Mutation series for an antibody Fv against S-adenosylmethionine decarboxylase proenzyme

The target was S-adenosylmethionine decarboxylase proenzyme from Pseudomonadota.

Target sequence: MKNLQSVVPIAPAATPRKATGLHLIGDLYGCLCDSRLMLDAEYLETFCKERVAAAGLTAVGSLFHSFGEGGGVTGVVVLAESHLSIHTWPEAGYVTLDVYVCNYTANNRPKAQKLFDDLQAAFNPKDPHLHRVDRA

Starting Fv, with each chain numbered sequentially: VH: QVQLVQSGAEVKKPGASVKVSCKASGYTFTSGEDHWVRQAPGQGLEWMGRILTDSGKTKYAPRLQDRVTMTRDTSTSTVYMELSSLRSEDTAVYYCAREELGARGPFEYWGQGTTVTVSS VL: DVVMTQSPLSLPVTLGQPASISCKSSQSLQYEYLKGSLNWFQQRPGQSPRRLIYEASNRDSGVPDRFSGSGSGTDFTLKISRVEAEDVGVYYCMQYLQSPFTFGQGTRLEIK

This is the structural model for those sequences.
Amino acid sequence: MKNLQSVVPIAPAATPRKATGLHLIGDLYGCLCDSRLMLDAEYLETFCKERVAAAGLTAVGSLFHSFGEGGGVTGVVVLAESHLSIHTWPEAGYVTLDVYVCNYTANNRPKAQKLFDDLQAAFNPKDPHLHRVDRA
Amino acid sequence: QVQLVQSGAEVKKPGASVKVSCKASGYTFTSGEDHWVRQAPGQGLEWMGRILTDSGKTKYAPRLQDRVTMTRDTSTSTVYMELSSLRSEDTAVYYCAREELGARGPFEYWGQGTTVTVSS
Amino acid sequence: DVVMTQSPLSLPVTLGQPASISCKSSQSLQYEYLKGSLNWFQQRPGQSPRRLIYEASNRDSGVPDRFSGSGSGTDFTLKISRVEAEDVGVYYCMQYLQSPFTFGQGTRLEIK
């Protein structure tokens, strides 16, 4: 804490301590969904990027990897100051889902929630285990 | 309220190419997967391939992959299918079909069909 | 390629009677935790195909409740509980689990 040294406005030390990131985490069990969301890396990547745009967030890059025929998909969408990550386990009907936003403005929290809710709805989990974490 | 309107009928000679268009209207045109399916006279349906309209990524039926090209123009909400090196057995009605990603699966909406006749 | 086999290929039915169409795939269309990747379509004379059933058993919007789909794995069935004159046409099943997507040969439904 060193914003005390000068006659410059104290505002600089007002500080990003107030920007609380929001991390939404889902362990989605019993997913009863279209098989392509679990198995097809190109389909899932395109779907995730579309849902990012629909939530009012901006994707700056993405990488999705298929583990081969019958295997799941792991992927990330990089957002301007945040990310979305996802991993599918078709053999278990299981999906892990993470949406993180850096929240310098309050506008990002509703957008993150919408993205998370849209992705969860698409996977249609029978037993979702959801967590919300504020990050300083 | 999603509508798919295809370009008009075409008559081509063997060895030529044809490019059929499919214009989408409605709320979901940017979040779709478009397919092309053809039907020869008196025959069943054959899947030709698909394009993801946002990314432009394609998959083609192996039997056609050397001759088919699918593209899209997001500014006009239009997808295209081009088939080259035409033969008489390519005479068919060509349909586009579309889905909204993550909704009800493929082929929810169909175009009216485009008749392509290949004859000398 | 997954081969889709329909039976019968020709189905004459008396008005008001039930009809049943079988569709069998050469490979399972269902993972244990996923819905079956199978659609049913109706094509009336001179028209584009219309989807009736998606994910093996879900009726599309606007499709009469006399149409139902069932089955899993490799064996799927489309049933019409009471056939009406407007049901004349060709019915196709289609799998979308594996590329290339493939259709059955079609079943022509006619009124006797």

All structures and effects on binding were computed with a model, and none was measured.

The first candidate, heavy E33V, ranked higher than the starting design. In CDR-H1, the glutamate had formed a salt bridge with target R36 and rested against target Y43. Valine kept only the tyrosine contact, while heavy E99 no longer sat close to the like-charged target D34. Less crowding of negative charge may have outweighed the lost bridge. This candidate became the template.

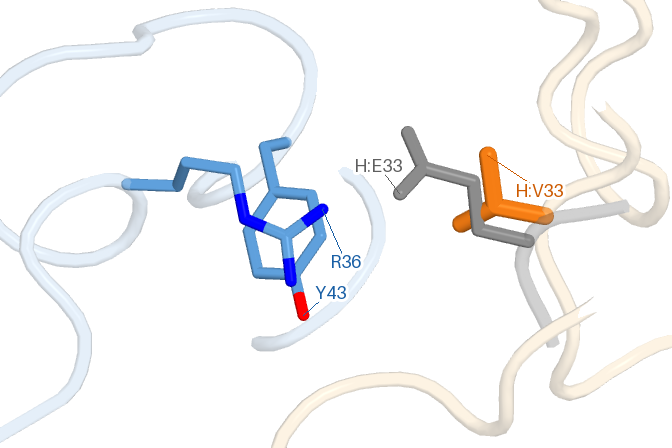
Heavy E33V near target R36 and Y43, with the old side chain gray, the new one orange and target residues blue. Each close-up shows one of several predicted models, with close polar atoms joined by dashes; the text follows the consensus of the predictions, so the two can differ.

Heavy S55D, in CDR-H2, left predicted affinity about level. The serine had only grazed target T46, whereas aspartate formed a salt bridge with target K49. Heavy R50 lost its bridge to target D40, so the two changes perhaps cancelled. The template was kept.

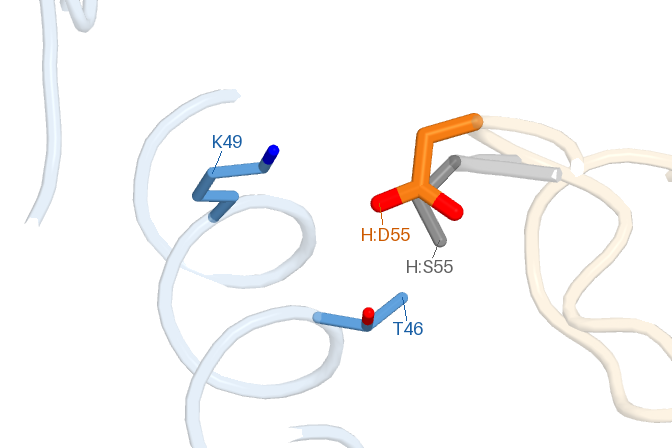
Heavy S55D with target T46 and K49.

With heavy L52V, predicted affinity fell. This CDR-H2 leucine had leaned on target E42, and valine touched target T46 instead, a turn along the same helix. The shorter, beta-branched side chain probably filled the space less well, and leucine stayed.

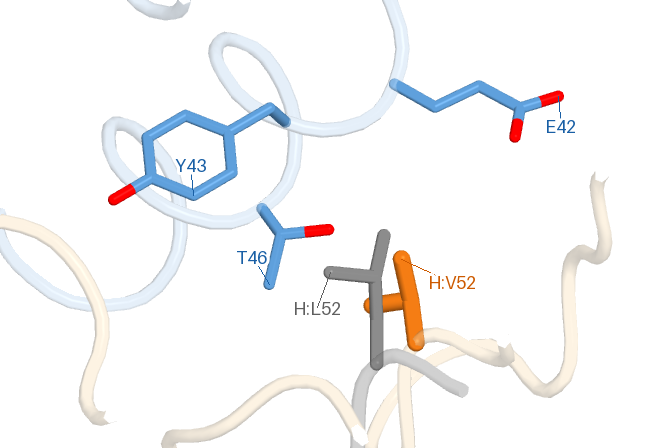
Heavy L52V beside target E42, Y43 and T46.

Heavy R50K, also in CDR-H2, underperformed the template in silico and was dropped. Arginine had bridged both target D40 and E42, but lysine reached only the first. Heavy K59 also lost its bridge to target D40, and light Y31 its contact with target P90. Positive charge alone seemed insufficient, possibly because arginine's broad guanidinium group spans two carboxylates more easily.

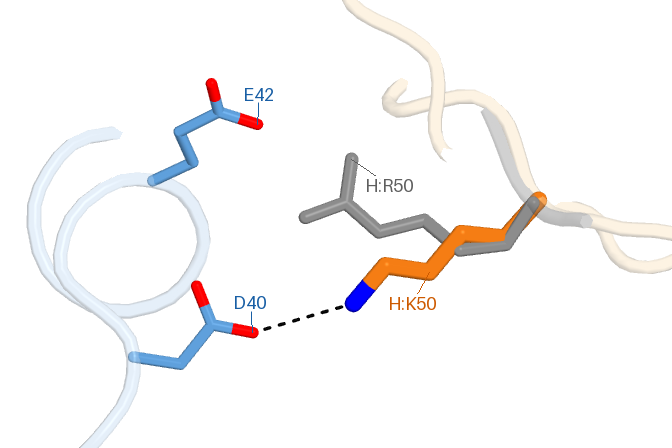
Heavy R50K with target D40 and E42.

The candidate carrying heavy L52F ranked alongside the template. Phenylalanine covered target E42, Y43 and T46, where leucine had met only the first. In exchange, heavy V33 came away from target Y43 and heavy K59 lost its bridge to target D40. The ring's gains apparently came at its neighbours' expense, and it was not adopted.

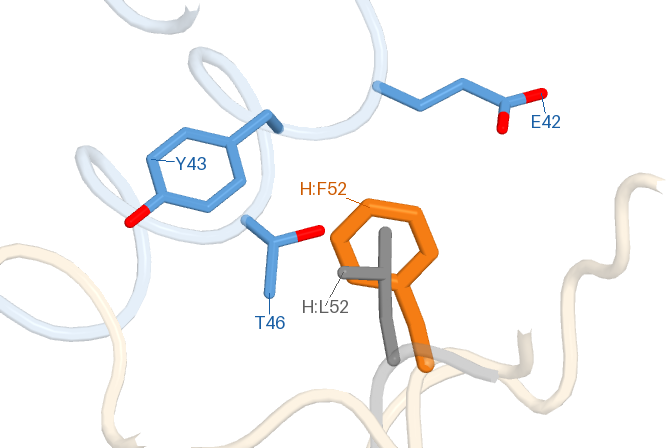
Heavy L52F beside target E42, Y43 and T46.

Heavy L101G and light E55Y, made together, ranked far lower and were discarded. The CDR-H3 leucine had lain against target Y43, T46 and F47, and the CDR-L2 glutamate had sat near the like-charged target D34. The candidate could not be placed reliably on the target, so its contacts were unknown. Removing the leucine's hydrophobic side chain was a plausible cause, but the mutations were not tested separately.

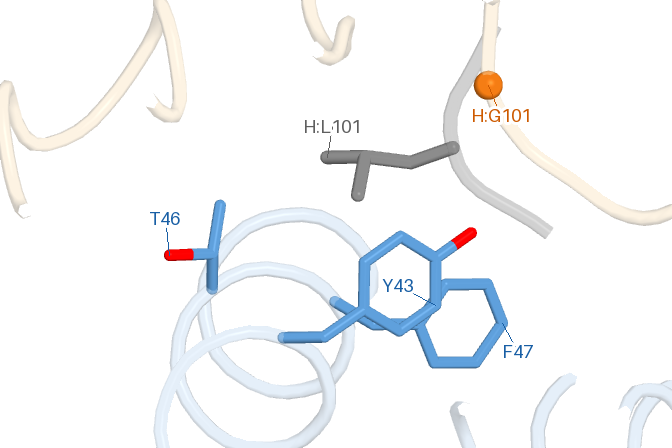
Heavy L101G with target Y43, T46 and F47.

For heavy E99M with light Y33F, predicted affinity fell sharply. In the template, the CDR-H3 glutamate formed a salt bridge with target R36, and the CDR-L1 tyrosine lay along target E91, A92 and G93. The pair removed a charge and a hydroxyl, and no dependable binding geometry emerged. Losing the bridge may have mattered, though neither mutation could be blamed alone. Neither was kept.

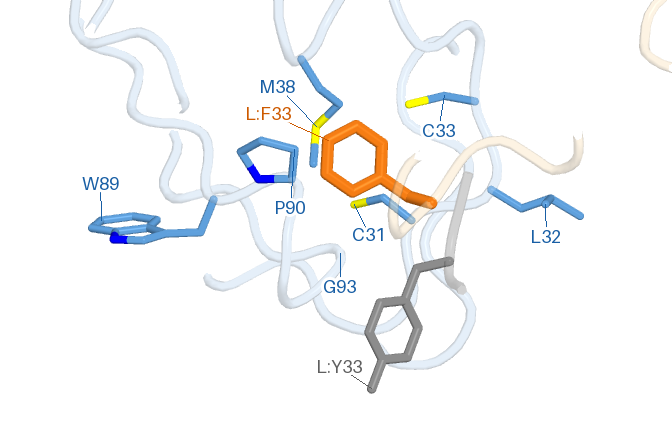
Light Y33F, laid onto the template's pose, near target C31, L32, C33, M38, W89, P90 and G93.

Heavy L101Y was expected to hurt binding. Tyrosine met target Y43, T46 and F47 just as leucine had, but the backbone hydrogen bond from heavy G102 to target Y43 disappeared. The long aromatic side chain may have nudged CDR-H3 out of position. The template retained leucine.

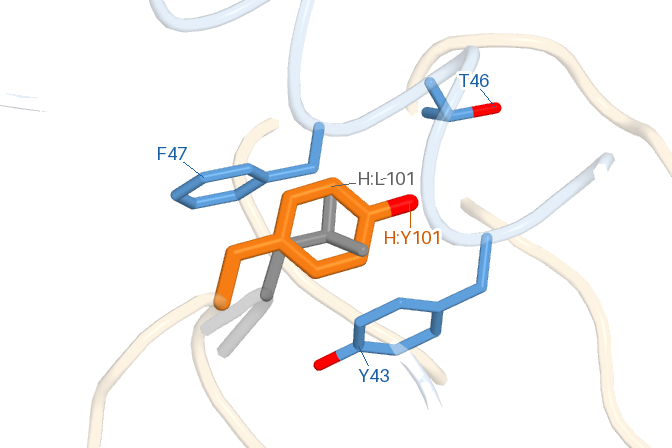
Heavy L101Y against target Y43, T46 and F47.

Heavy K57R made no appreciable difference to the ranking and was set aside. At this CDR-H2 position, both residues rested on target E42 and formed a salt bridge with target E45, so arginine appeared to add nothing.

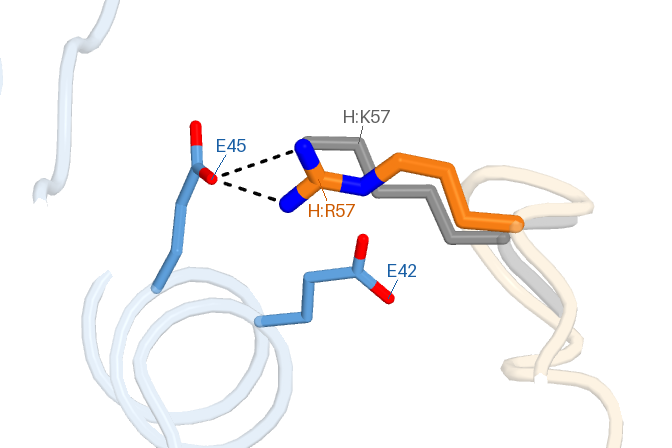
Heavy K57R with target E42 and E45.

With heavy D54F, in CDR-H2, predicted affinity rose. Aspartate had scarcely reached target T46, whereas phenylalanine lay along the target helix at T46, K49, E50 and A53. Heavy S55 gained packing and a hydrogen bond with target T46, and heavy L52 picked up target Y43 as heavy V33 lost it. The ring probably buried the alanine and the aliphatic parts of its polar neighbours, and removing an acid near target E50 may also have helped. This candidate became the template.

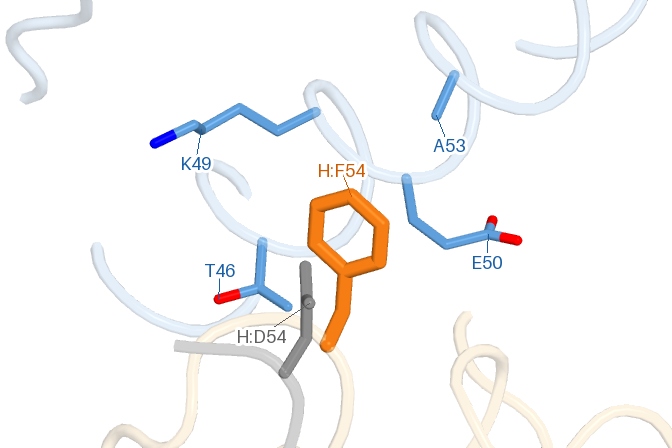
Heavy D54F along target T46, K49, E50 and A53.

Light Y31Q performed on a par with the new template in silico. The CDR-L1 tyrosine had touched target L39, G70 and P90, while glutamine held no consistent contact. Light L34 took up target L39, but heavy F54 lost target T46 and light Y96 lost target R36. The contacts did not explain why these losses cost so little. Tyrosine was retained.

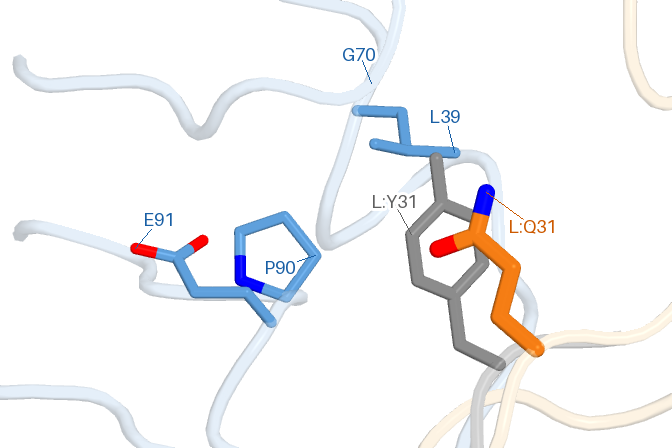
Light Y31Q near target L39, G70, P90 and E91.

Heavy S55D combined with light K35P outperformed the template in silico. Aspartate preserved the serine's hydrogen bond and packing with target T46. In CDR-L1, proline settled against target L32, where lysine had only brushed target L32 and C33, and heavy R104 gained contacts with both of those loop residues. Heavy E99, which had again been near target D34, lost that like-charge pairing, while one appeared between heavy K57 and target K49. Contacts of heavy L52 with target E42 and light Y96 with target R36 were lost.

Proline may have stiffened CDR-L1 against a hydrophobic spot. However, heavy S55D had been neutral alone only on an earlier template, so the credit could not be firmly divided. Both mutations entered the template.

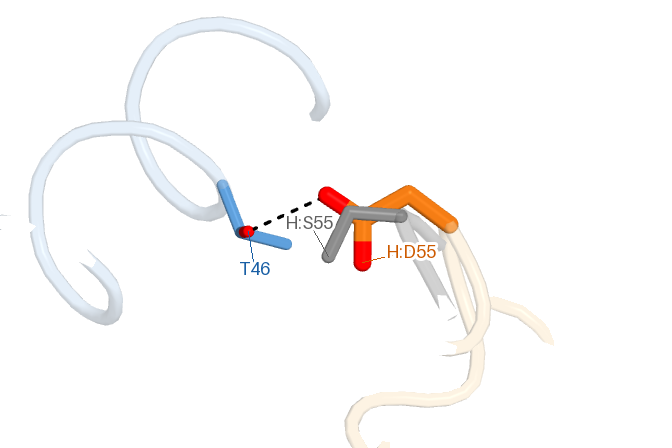
Heavy S55D beside target T46.

Predicted affinity hardly moved with light L34D. The CDR-L1 leucine had contacted target S35 and M38, whereas aspartate merely skimmed target S35, and heavy R104 lost its contact with target D34. That packing seemed to contribute little, and the template stood.

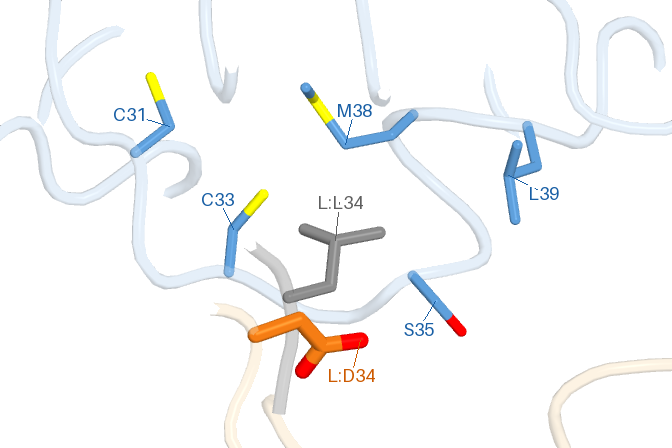
Light L34D near target C31, C33, S35, M38 and L39.

Heavy K57N ranked about even with the template and was not taken forward. Asparagine stayed against target E42 and added a hydrogen bond to it, shedding both the bridge to target E45 and the like charge near target K49. Heavy D55 gained a bridge to target K49, while heavy R50 lost its bridge to target E42. These electrostatic trades plausibly balanced.

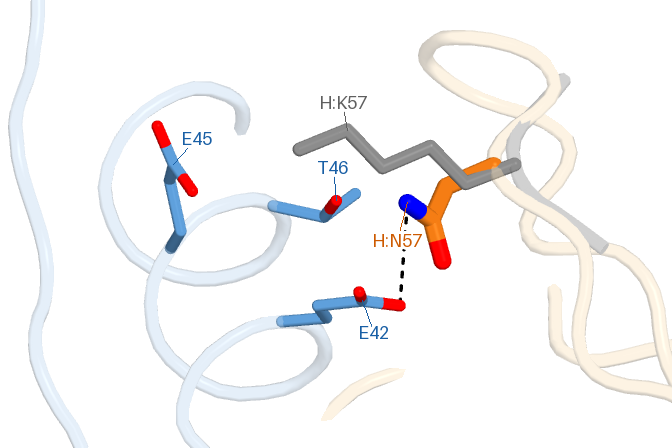
Heavy K57N with target E42, E45 and T46.

Light L34I was expected neither to help nor to hurt. Isoleucine kept the contacts with target S35 and M38 and added target P90, but light Y31 lost a hydrogen bond to the backbone of target G70. The position again looked tolerant, and leucine remained.

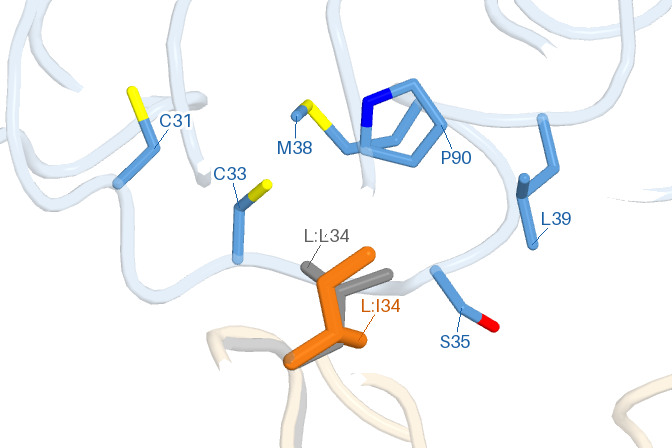
Light L34I near target C31, C33, S35, M38, L39 and P90.

Heavy L101H roughly matched the template in silico and was not adopted. Histidine kept target Y43, T46 and F47, gave up target E50 and hydrogen-bonded to the backbone of target Y43. Heavy S31 traded its hydrogen bond with target E50 for packing, and heavy D55 bridged to target K49. Unlike tyrosine, this ring did not cost the heavy G102 hydrogen bond, perhaps because it was smaller.

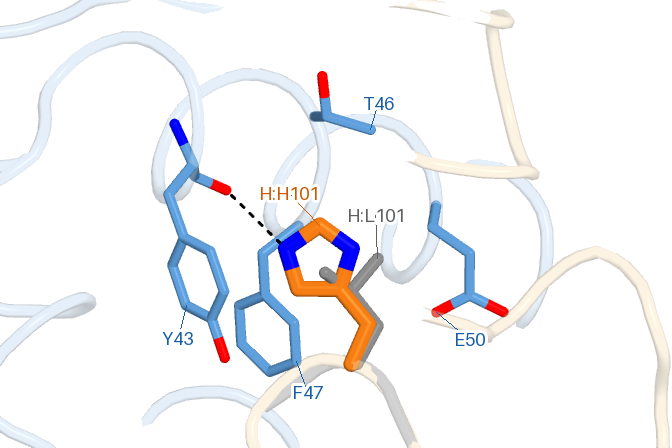
Heavy L101H against target Y43, T46, F47 and E50.

The best design carried heavy E33V, D54F and S55D together with light K35P. It ranked far higher than the start, and its interface was predicted with confidence.

Final Fv: VH: QVQLVQSGAEVKKPGASVKVSCKASGYTFTSGVDHWVRQAPGQGLEWMGRILTFDGKTKYAPRLQDRVTMTRDTSTSTVYMELSSLRSEDTAVYYCAREELGARGPFEYWGQGTTVTVSS VL: DVVMTQSPLSLPVTLGQPASISCKSSQSLQYEYLPGSLNWFQQRPGQSPRRLIYEASNRDSGVPDRFSGSGSGTDFTLKISRVEAEDVGVYYCMQYLQSPFTFGQGTRLEIK

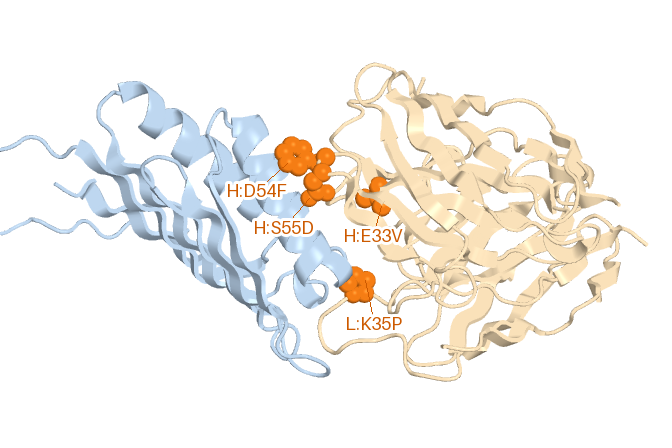
The whole final complex, with the target pale blue, the binder pale orange and side chains that differ from the start as orange spheres.

Overall, the predictions favored covering the target helix from E42 to A53 with hydrophobic side chains: phenylalanine at heavy 54, leucine or phenylalanine at heavy 52, and leucine at heavy 101, where histidine also served. Around that patch, the preferred design paired heavy R50 and K59 with target E42 and D40, and heavy E99 with target R36. Valine was favored over glutamate at heavy 33, as was the combination of heavy D55 and light P35 over serine and lysine. Heavy 57, light 31 and light 34 tolerated the substitutions tried.

The predictions argued against valine at heavy 52, lysine at heavy 50 and tyrosine at heavy 101, and most strongly against the pairs heavy L101G with light E55Y and heavy E99M with light Y33F. They favored judging a new contact together with its effect on neighbouring residues, since local gains often came with losses elsewhere.